# Designing a minibinder for a C_GCAxxG_C_C family protein

The target is a C_GCAxxG_C_C family protein from Thermodesulfobacteriota.

Target sequence: MTTQTDGQETINIEEAGERAASYFGEGYHCAEAVVAAFFESLGDDPTEAVAHATPFGGGFGKSFDDACGVLSGSMIAIGHVCGRRQRGDSWDRPAEFGAAIRQLFIDRHNTSNCGILRERFGEEQMTECRKLVHEGTVALLRMYREGNSA

Starting binder sequence: NNNYGKTPQGQKELKEFKKEYKEYKKQMKAYHRAYKGSGDKLGEEDAKKLERALKKLERMLKKGLHNKEDFQEADMLLHWAKKLLQRLKKRLQ

Modelled complex:
Amino acid sequence: MTTQTDGQETINIEEAGERAASYFGEGYHCAEAVVAAFFESLGDDPTEAVAHATPFGGGFGKSFDDACGVLSGSMIAIGHVCGRRQRGDSWDRPAEFGAAIRQLFIDRHNTSNCGILRERFGEEQMTECRKLVHEGTVALLRMYREGNSA
Amino acid sequence: NNNYGKTPQGQKELKEFKKEYKEYKKQMKAYHRAYKGSGDKLGEEDAKKLERALKKLERMLKKGLHNKEDFQEADMLLHWAKKLLQRLKKRLQ
């Protein structure tokens, strides 16, 4: 295994969380913000992945039901780093990562549902959803680093 | 960044937001008033949430929508208020 170097092994996870939070409200919704910050932290171009994240705002398609965009964005990010590249390959690793990030979110918030969360947050939902974006990006990068230990 | 609301794109977005808000505002106020003091605890709770959303939206519009964050927050609040309105409507049907 190559020795750890400063660029990739010293990702500033708190800075990435702050960057994701700054994107939320500056042209990106929750799923897009998570994806953009995650890709950038790895030195990768987020453009195509952000486009795939776009329909996951306001739950699915602004339904205000279904998964919080932090989780949807996390699934896209997980697919980027360990998704199948050939039909028939095992999908155990991405499934395990996705399940872990989902379970952590539910342990912290008692739901994954955009609508339930926004009802809890009420008129402060912009501020509170920004906190979810920050928290979720940090958690995602930490789990990625731990799962990628050499 | 605080100048987005003054750009042609920002002004177009503000005009579209105000048009949409106007479509719903009268109904939202009427349903809030209908449930205030009604004794329907769940309806009164939704009506209070609707009132808080409308007050924040009015405050934001009075200050003006200046940057993209302002527009996103206004959109989120309006979507939430519309959901509350639909719930209140269903309780009367």

All structures and effects on binding described here are computed predictions, and none has been checked by experiment.

## Design 1: Q72V+E73W

Q72V+E73W is predicted to destabilize the complex severely, so the starting binder remains the incumbent. On its third helix, Q72 hydrogen-bonds to the backbone of target G25, and both Q72 and E73 lie against target M126. The variant has no reliable placement. Valine cannot make a side-chain hydrogen bond and tryptophan may be too bulky here, but their effects cannot be separated.

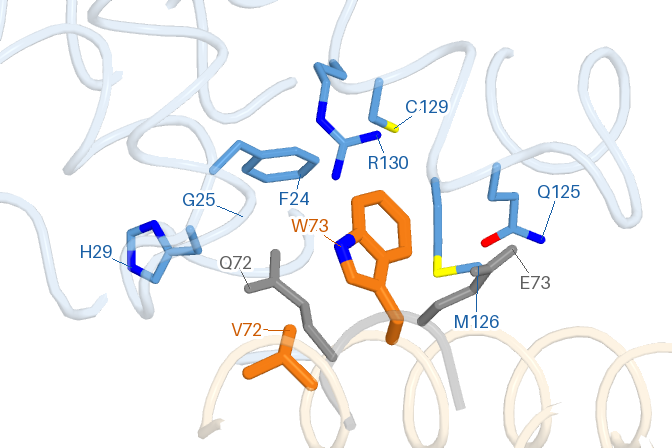
Q72V and E73W near target G25, M126 and R130, with old side chains gray, new ones orange and target residues blue. The close-ups each come from a single predicted structure, whose polar contacts are dashed; the text goes by what most predictions agree on, which may be fewer bonds.

## Design 2: R52K+W80Y

R52K+W80Y leaves predicted stability essentially unchanged, and the incumbent stays. On helix 2, lysine still touches target E123 but lacks the arginine's salt bridge. On helix 3, tyrosine gives up the tryptophan's hydrogen bond to target E119 and rests against target F64, E119 and G122. Binder K83 also reaches F64, so new packing may offset the lost polar contacts.

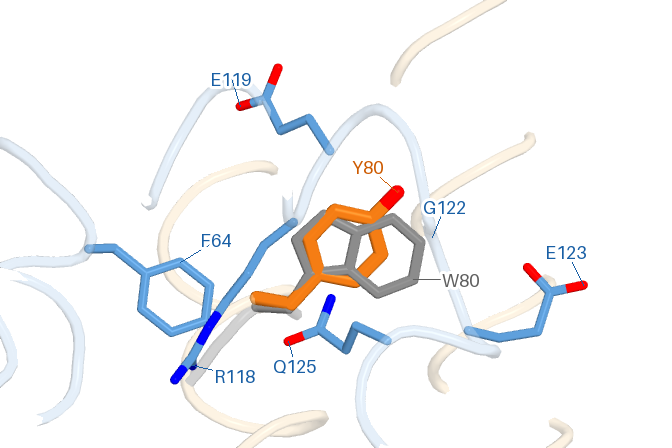
W80Y among target F64, E119, G122 and E123.

## Design 3: K68L+K82E

K68L+K82E is predicted to stabilize the complex and becomes the incumbent. Both changes are on helix 3. Leucine lies against target E26 as the lysine did, while position 82 has no lasting target contact before or after. Binder Q72 loses its packing against target G25. The contacts do not explain the gain, and neither change can be credited alone.

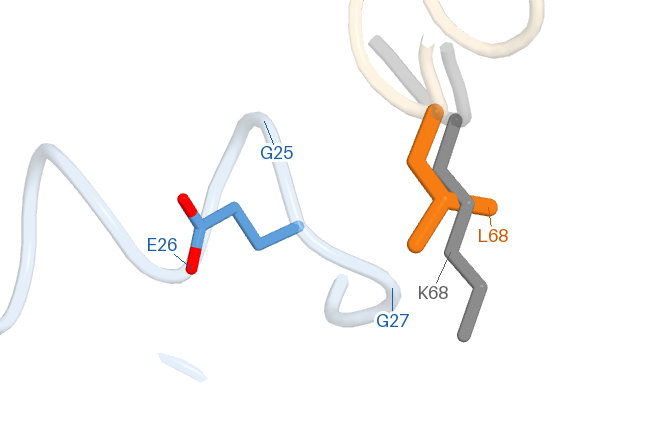
K68L beside target G25, E26 and G27.

## Design 4: K56G+E73V+W80L

With K56G+E73V+W80L, the modelled complex is much less stable, and the changes are dropped. In the incumbent, K56 on helix 2 hydrogen-bonds to the backbone of target E123 and pairs with target E124. On helix 3, E73 touches target M126, while W80 covers target F64, G122 and E123 and hydrogen-bonds to E119. No dependable binding geometry emerges for the variant. It probably sacrifices too much contact at once, and glycine may also loosen the helix.

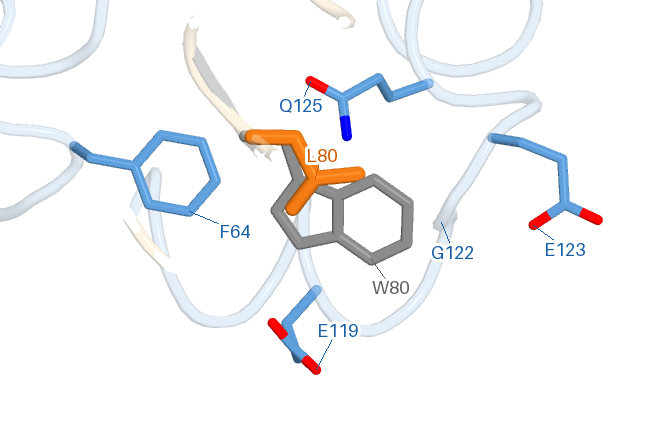
W80L, overlaid on the incumbent's pose, near target F64, E119, G122 and E123.

## Design 5: D75K

D75K alone is predicted to destabilize the complex strongly, and the incumbent stands. Binder D75, on helix 3, only grazes target K62, yet the variant cannot be placed with confidence. The likely reason is electrostatic: an acid near a target lysine becomes another positive charge. A marginal contact can still be a poor place to reverse a charge.

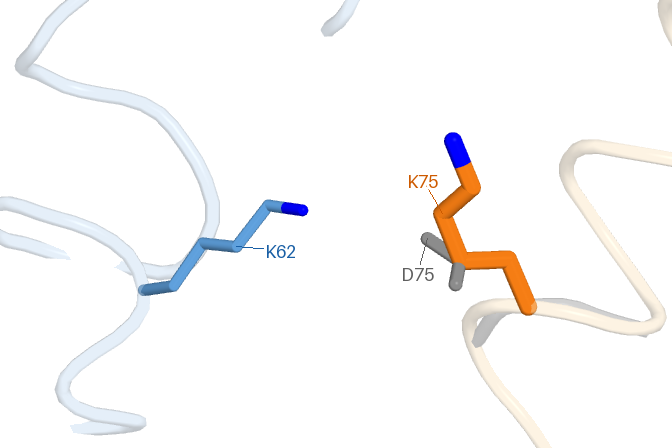
D75K, overlaid on the incumbent's pose, near target K62.

## Design 6: K83P+R87P

K83P+R87P brings a large predicted destabilization and is discarded. In the incumbent, K83 hydrogen-bonds to the backbone of target S63 and leans on target F64, while R87 forms a salt bridge with target E119. The variant finds no convincing pose. Proline offers neither the charge nor a backbone amide hydrogen, so these changes probably distort helix 3 as well as removing its contacts.

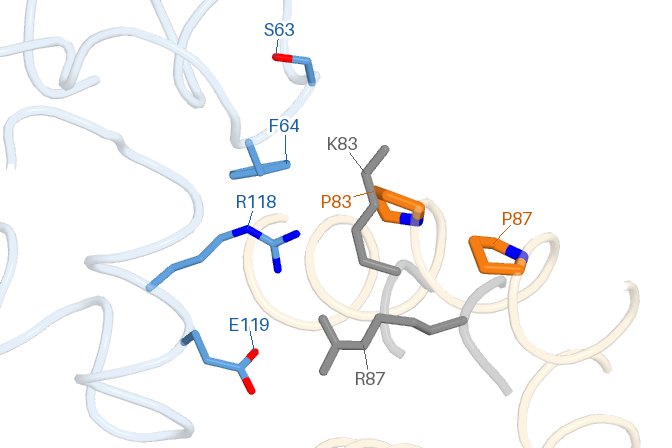
K83P and R87P with target S63, F64, R118 and E119.

## Design 7: L61F

L61F stabilizes the complex in the prediction and is carried forward. Neither side chain at this helix 2 position keeps contact with the target. Elsewhere, binder W80 gains packing against target E119, and binder D46 no longer sits close to that same acid. The larger ring may adjust how the binder's helices fit together, indirectly easing a repulsion.

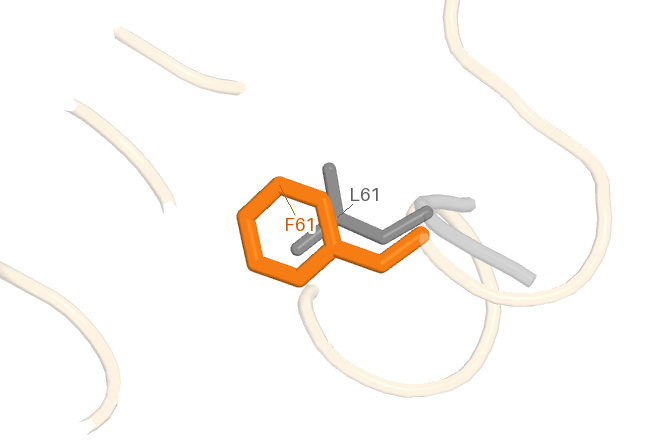
L61F, with no target residue close enough to show.

## Design 8: K18Y+G43A+Q72M

K18Y+G43A+Q72M is predicted to stabilize the complex further and takes over as incumbent. Positions 18 and 43, on helices 1 and 2, have no persistent target contact. At 72, methionine trades the glutamine's hydrogen bond for broader packing against target F24, G25, H29 and M126. A flexible, nonpolar side chain plausibly suits this partly aromatic patch.

Other contacts shift too. Binder M76 exchanges target F24 for F64 and loses a backbone hydrogen bond with target R118. Binder E69 moves its packing from target G25 to M126, and binder N1 gains a backbone hydrogen bond with target E26. Q72M is the tempting explanation, but it is not isolated, and alanine in place of glycine could also steady helix 2.

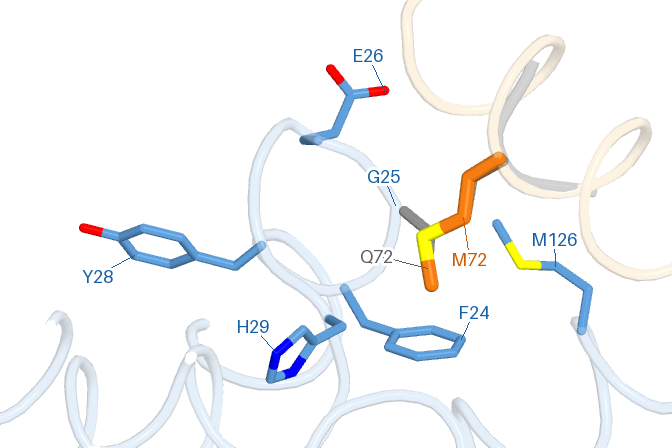
Q72M among target F24, G25, H29 and M126.

## Design 9: E20Q+R33K

E20Q+R33K is predicted to be roughly neutral and is not kept. Both positions are on helix 1, with no sustained target contact in either form. The hydrogen bond between binder N1 and target E26 disappears, which suggests that it contributes little.

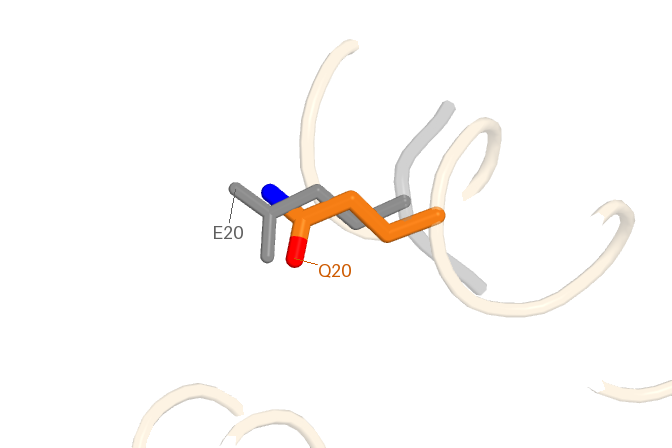
E20Q, with no target residue within drawing range.

## Design 10: M28F+Q86K

M28F+Q86K neither stabilizes nor destabilizes the modelled complex appreciably, so the incumbent holds. Position 28 on helix 1 and position 86 on helix 3 do not engage the target steadily before or after, which fits the neutral result.

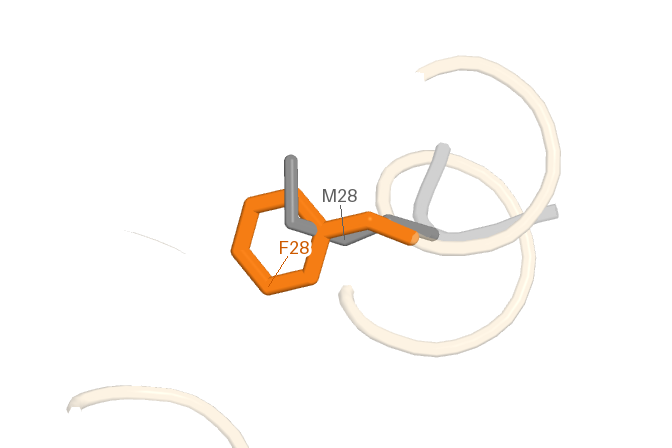
M28F, with no target residue nearby to draw.

## Design 11: A53V+M72L+E73R

A53V+M72L+E73R is predicted to destabilize the complex sharply and is set aside. In the incumbent, A53 on helix 2 just brushes target E123, M72 fills the patch around target F24, and E73 touches target M126. The variant's binding mode is uncertain. Branched side chains may fit poorly at 53 or 72, and arginine at 73 could be repelled by target R130, but any of these could dominate.

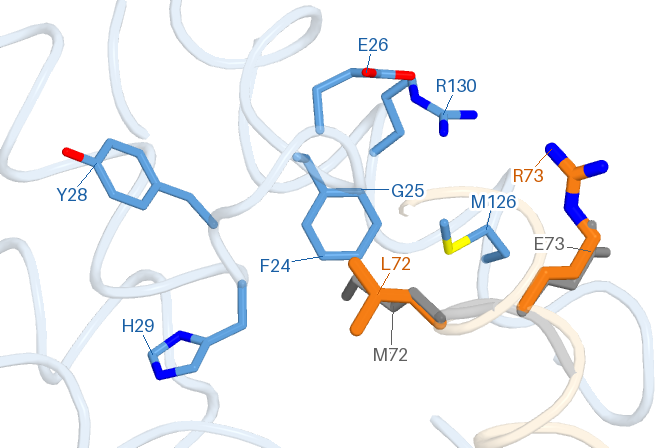
M72L and E73R, overlaid on the incumbent's pose, near target F24, H29, M126 and R130.

## Design 12: K12E+H66Q+Q86K

K12E+H66Q+Q86K destabilizes the predicted complex, leaving the incumbent in place. These positions, on helix 1, a loop and helix 3 respectively, make no steady contact with the target, so the effect appears indirect. Binder D46 again approaches target E119, binder R52 loses packing against target E123, and binder N1 loses its hydrogen bond. Binder M76 shifts from target F64 to R118. The renewed closeness of the acids is a plausible cost, mirroring design 7.

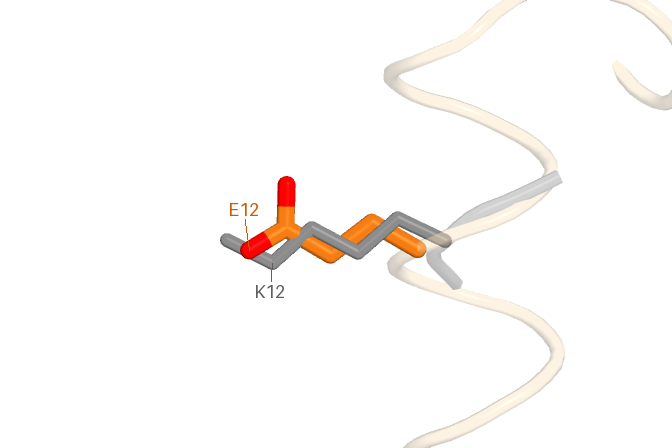
K12E, with no target residue close enough to appear.

## Design 13: A53R+L68M+E69A

For A53R+L68M+E69A, the predicted destabilization is large, and the incumbent is retained. Binder A53 sits at the edge of target E123, and L68 rests on target E26. Binder E69, on helix 3, packs against target M126, pairs with target R130 and shares a backbone hydrogen bond with target G25. The variant has no trustworthy pose. Alanine cannot supply that salt bridge, making E69A a reasonable suspect, although a bulky arginine at 53 could also interfere.

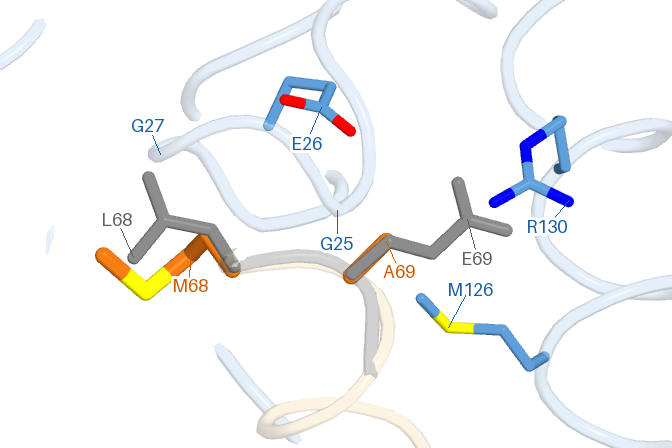
E69A and L68M, overlaid on the incumbent's pose, near target G25, E26, M126 and R130.

## Design 14: R52H+L77R

R52H+L77R is predicted to destabilize the complex greatly and is rejected. Histidine replaces the salt bridge to target E123 with a hydrogen bond. On helix 3, arginine keeps the leucine's packing against E123 and adds a hydrogen bond to its backbone, but brings positive charge close to target R118. Binder K56 also loses its hydrogen bond and salt bridge to target E123 and E124. These costs apparently outweigh the gains, which include a salt bridge from binder R59 to target E123.

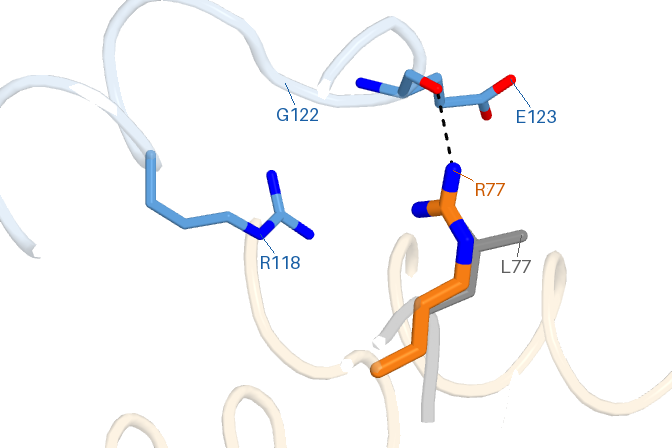
L77R near target R118, G122 and E123.

## Design 15: R52Q+L68E

R52Q+L68E is expected to destabilize the complex and is not adopted. Glutamine loses the salt bridge to target E123 and scarcely reaches that residue. Glutamate at 68 exchanges packing against target E26 for a hydrogen bond to the backbone of target G27. Design 2 tolerates losing the same salt bridge, so the cost may lie in reduced packing, the missing positive charge at 52 or an acid placed near E26.

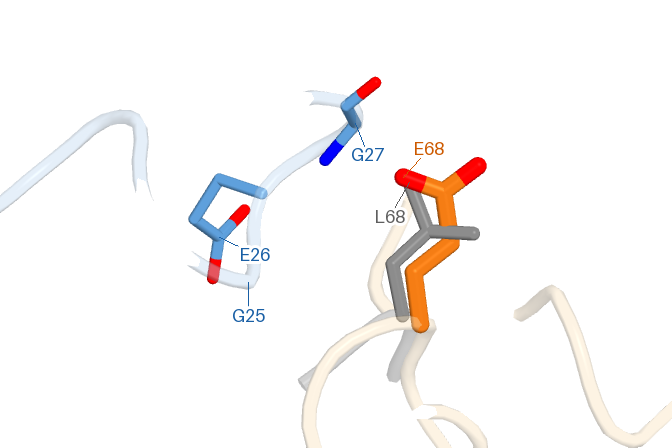
L68E beside target G25, E26 and G27.

## What the target wants from a binder

The best binder is design 8, which carries K18Y+G43A+L61F+K68L+Q72M+K82E. Its interface is confidently modelled, and its complex is predicted to be far more stable than the starting one.

Final binder sequence: NNNYGKTPQGQKELKEFYKEYKEYKKQMKAYHRAYKGSGDKLAEEDAKKLERALKKLERMFKKGLHNLEDFMEADMLLHWAEKLLQRLKKRLQ

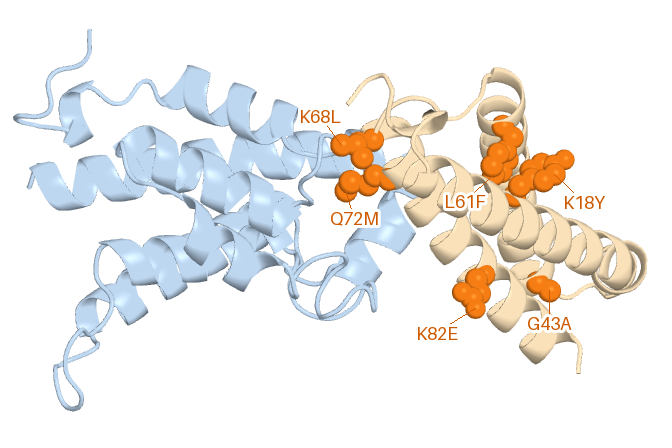
The final complex, with the target pale blue, the binder pale orange and side chains that differ from the start as orange spheres.

The predictions favor a largely nonpolar face on binder helix 3. L68 rests on target E26, and a flexible M72 meets target F24, G25, H29 and M126. Binder M76 and H79 cover target F64, and L77 lies against target E123. Position 80 suits an aromatic ring near target E119 and G122, with tyrosine apparently tolerated in place of tryptophan.

Around that face, they favor complementary charges. Binder acids E69 and D75 pair with target R130 and K62. Binder K49 and R87 pair with target E119, R52 with target E123, and K56 with target E124. Binder E73, against target M126, seems worth keeping, though it is only ever changed alongside other positions. Away from the interface, phenylalanine at 61 is favored over leucine.

The predictions disfavor lysine at 75 and the paired prolines in helix 3. Less directly, they argue against placing a positive charge near target R118 or an acid near target E119, and against trimming several contacting side chains at once.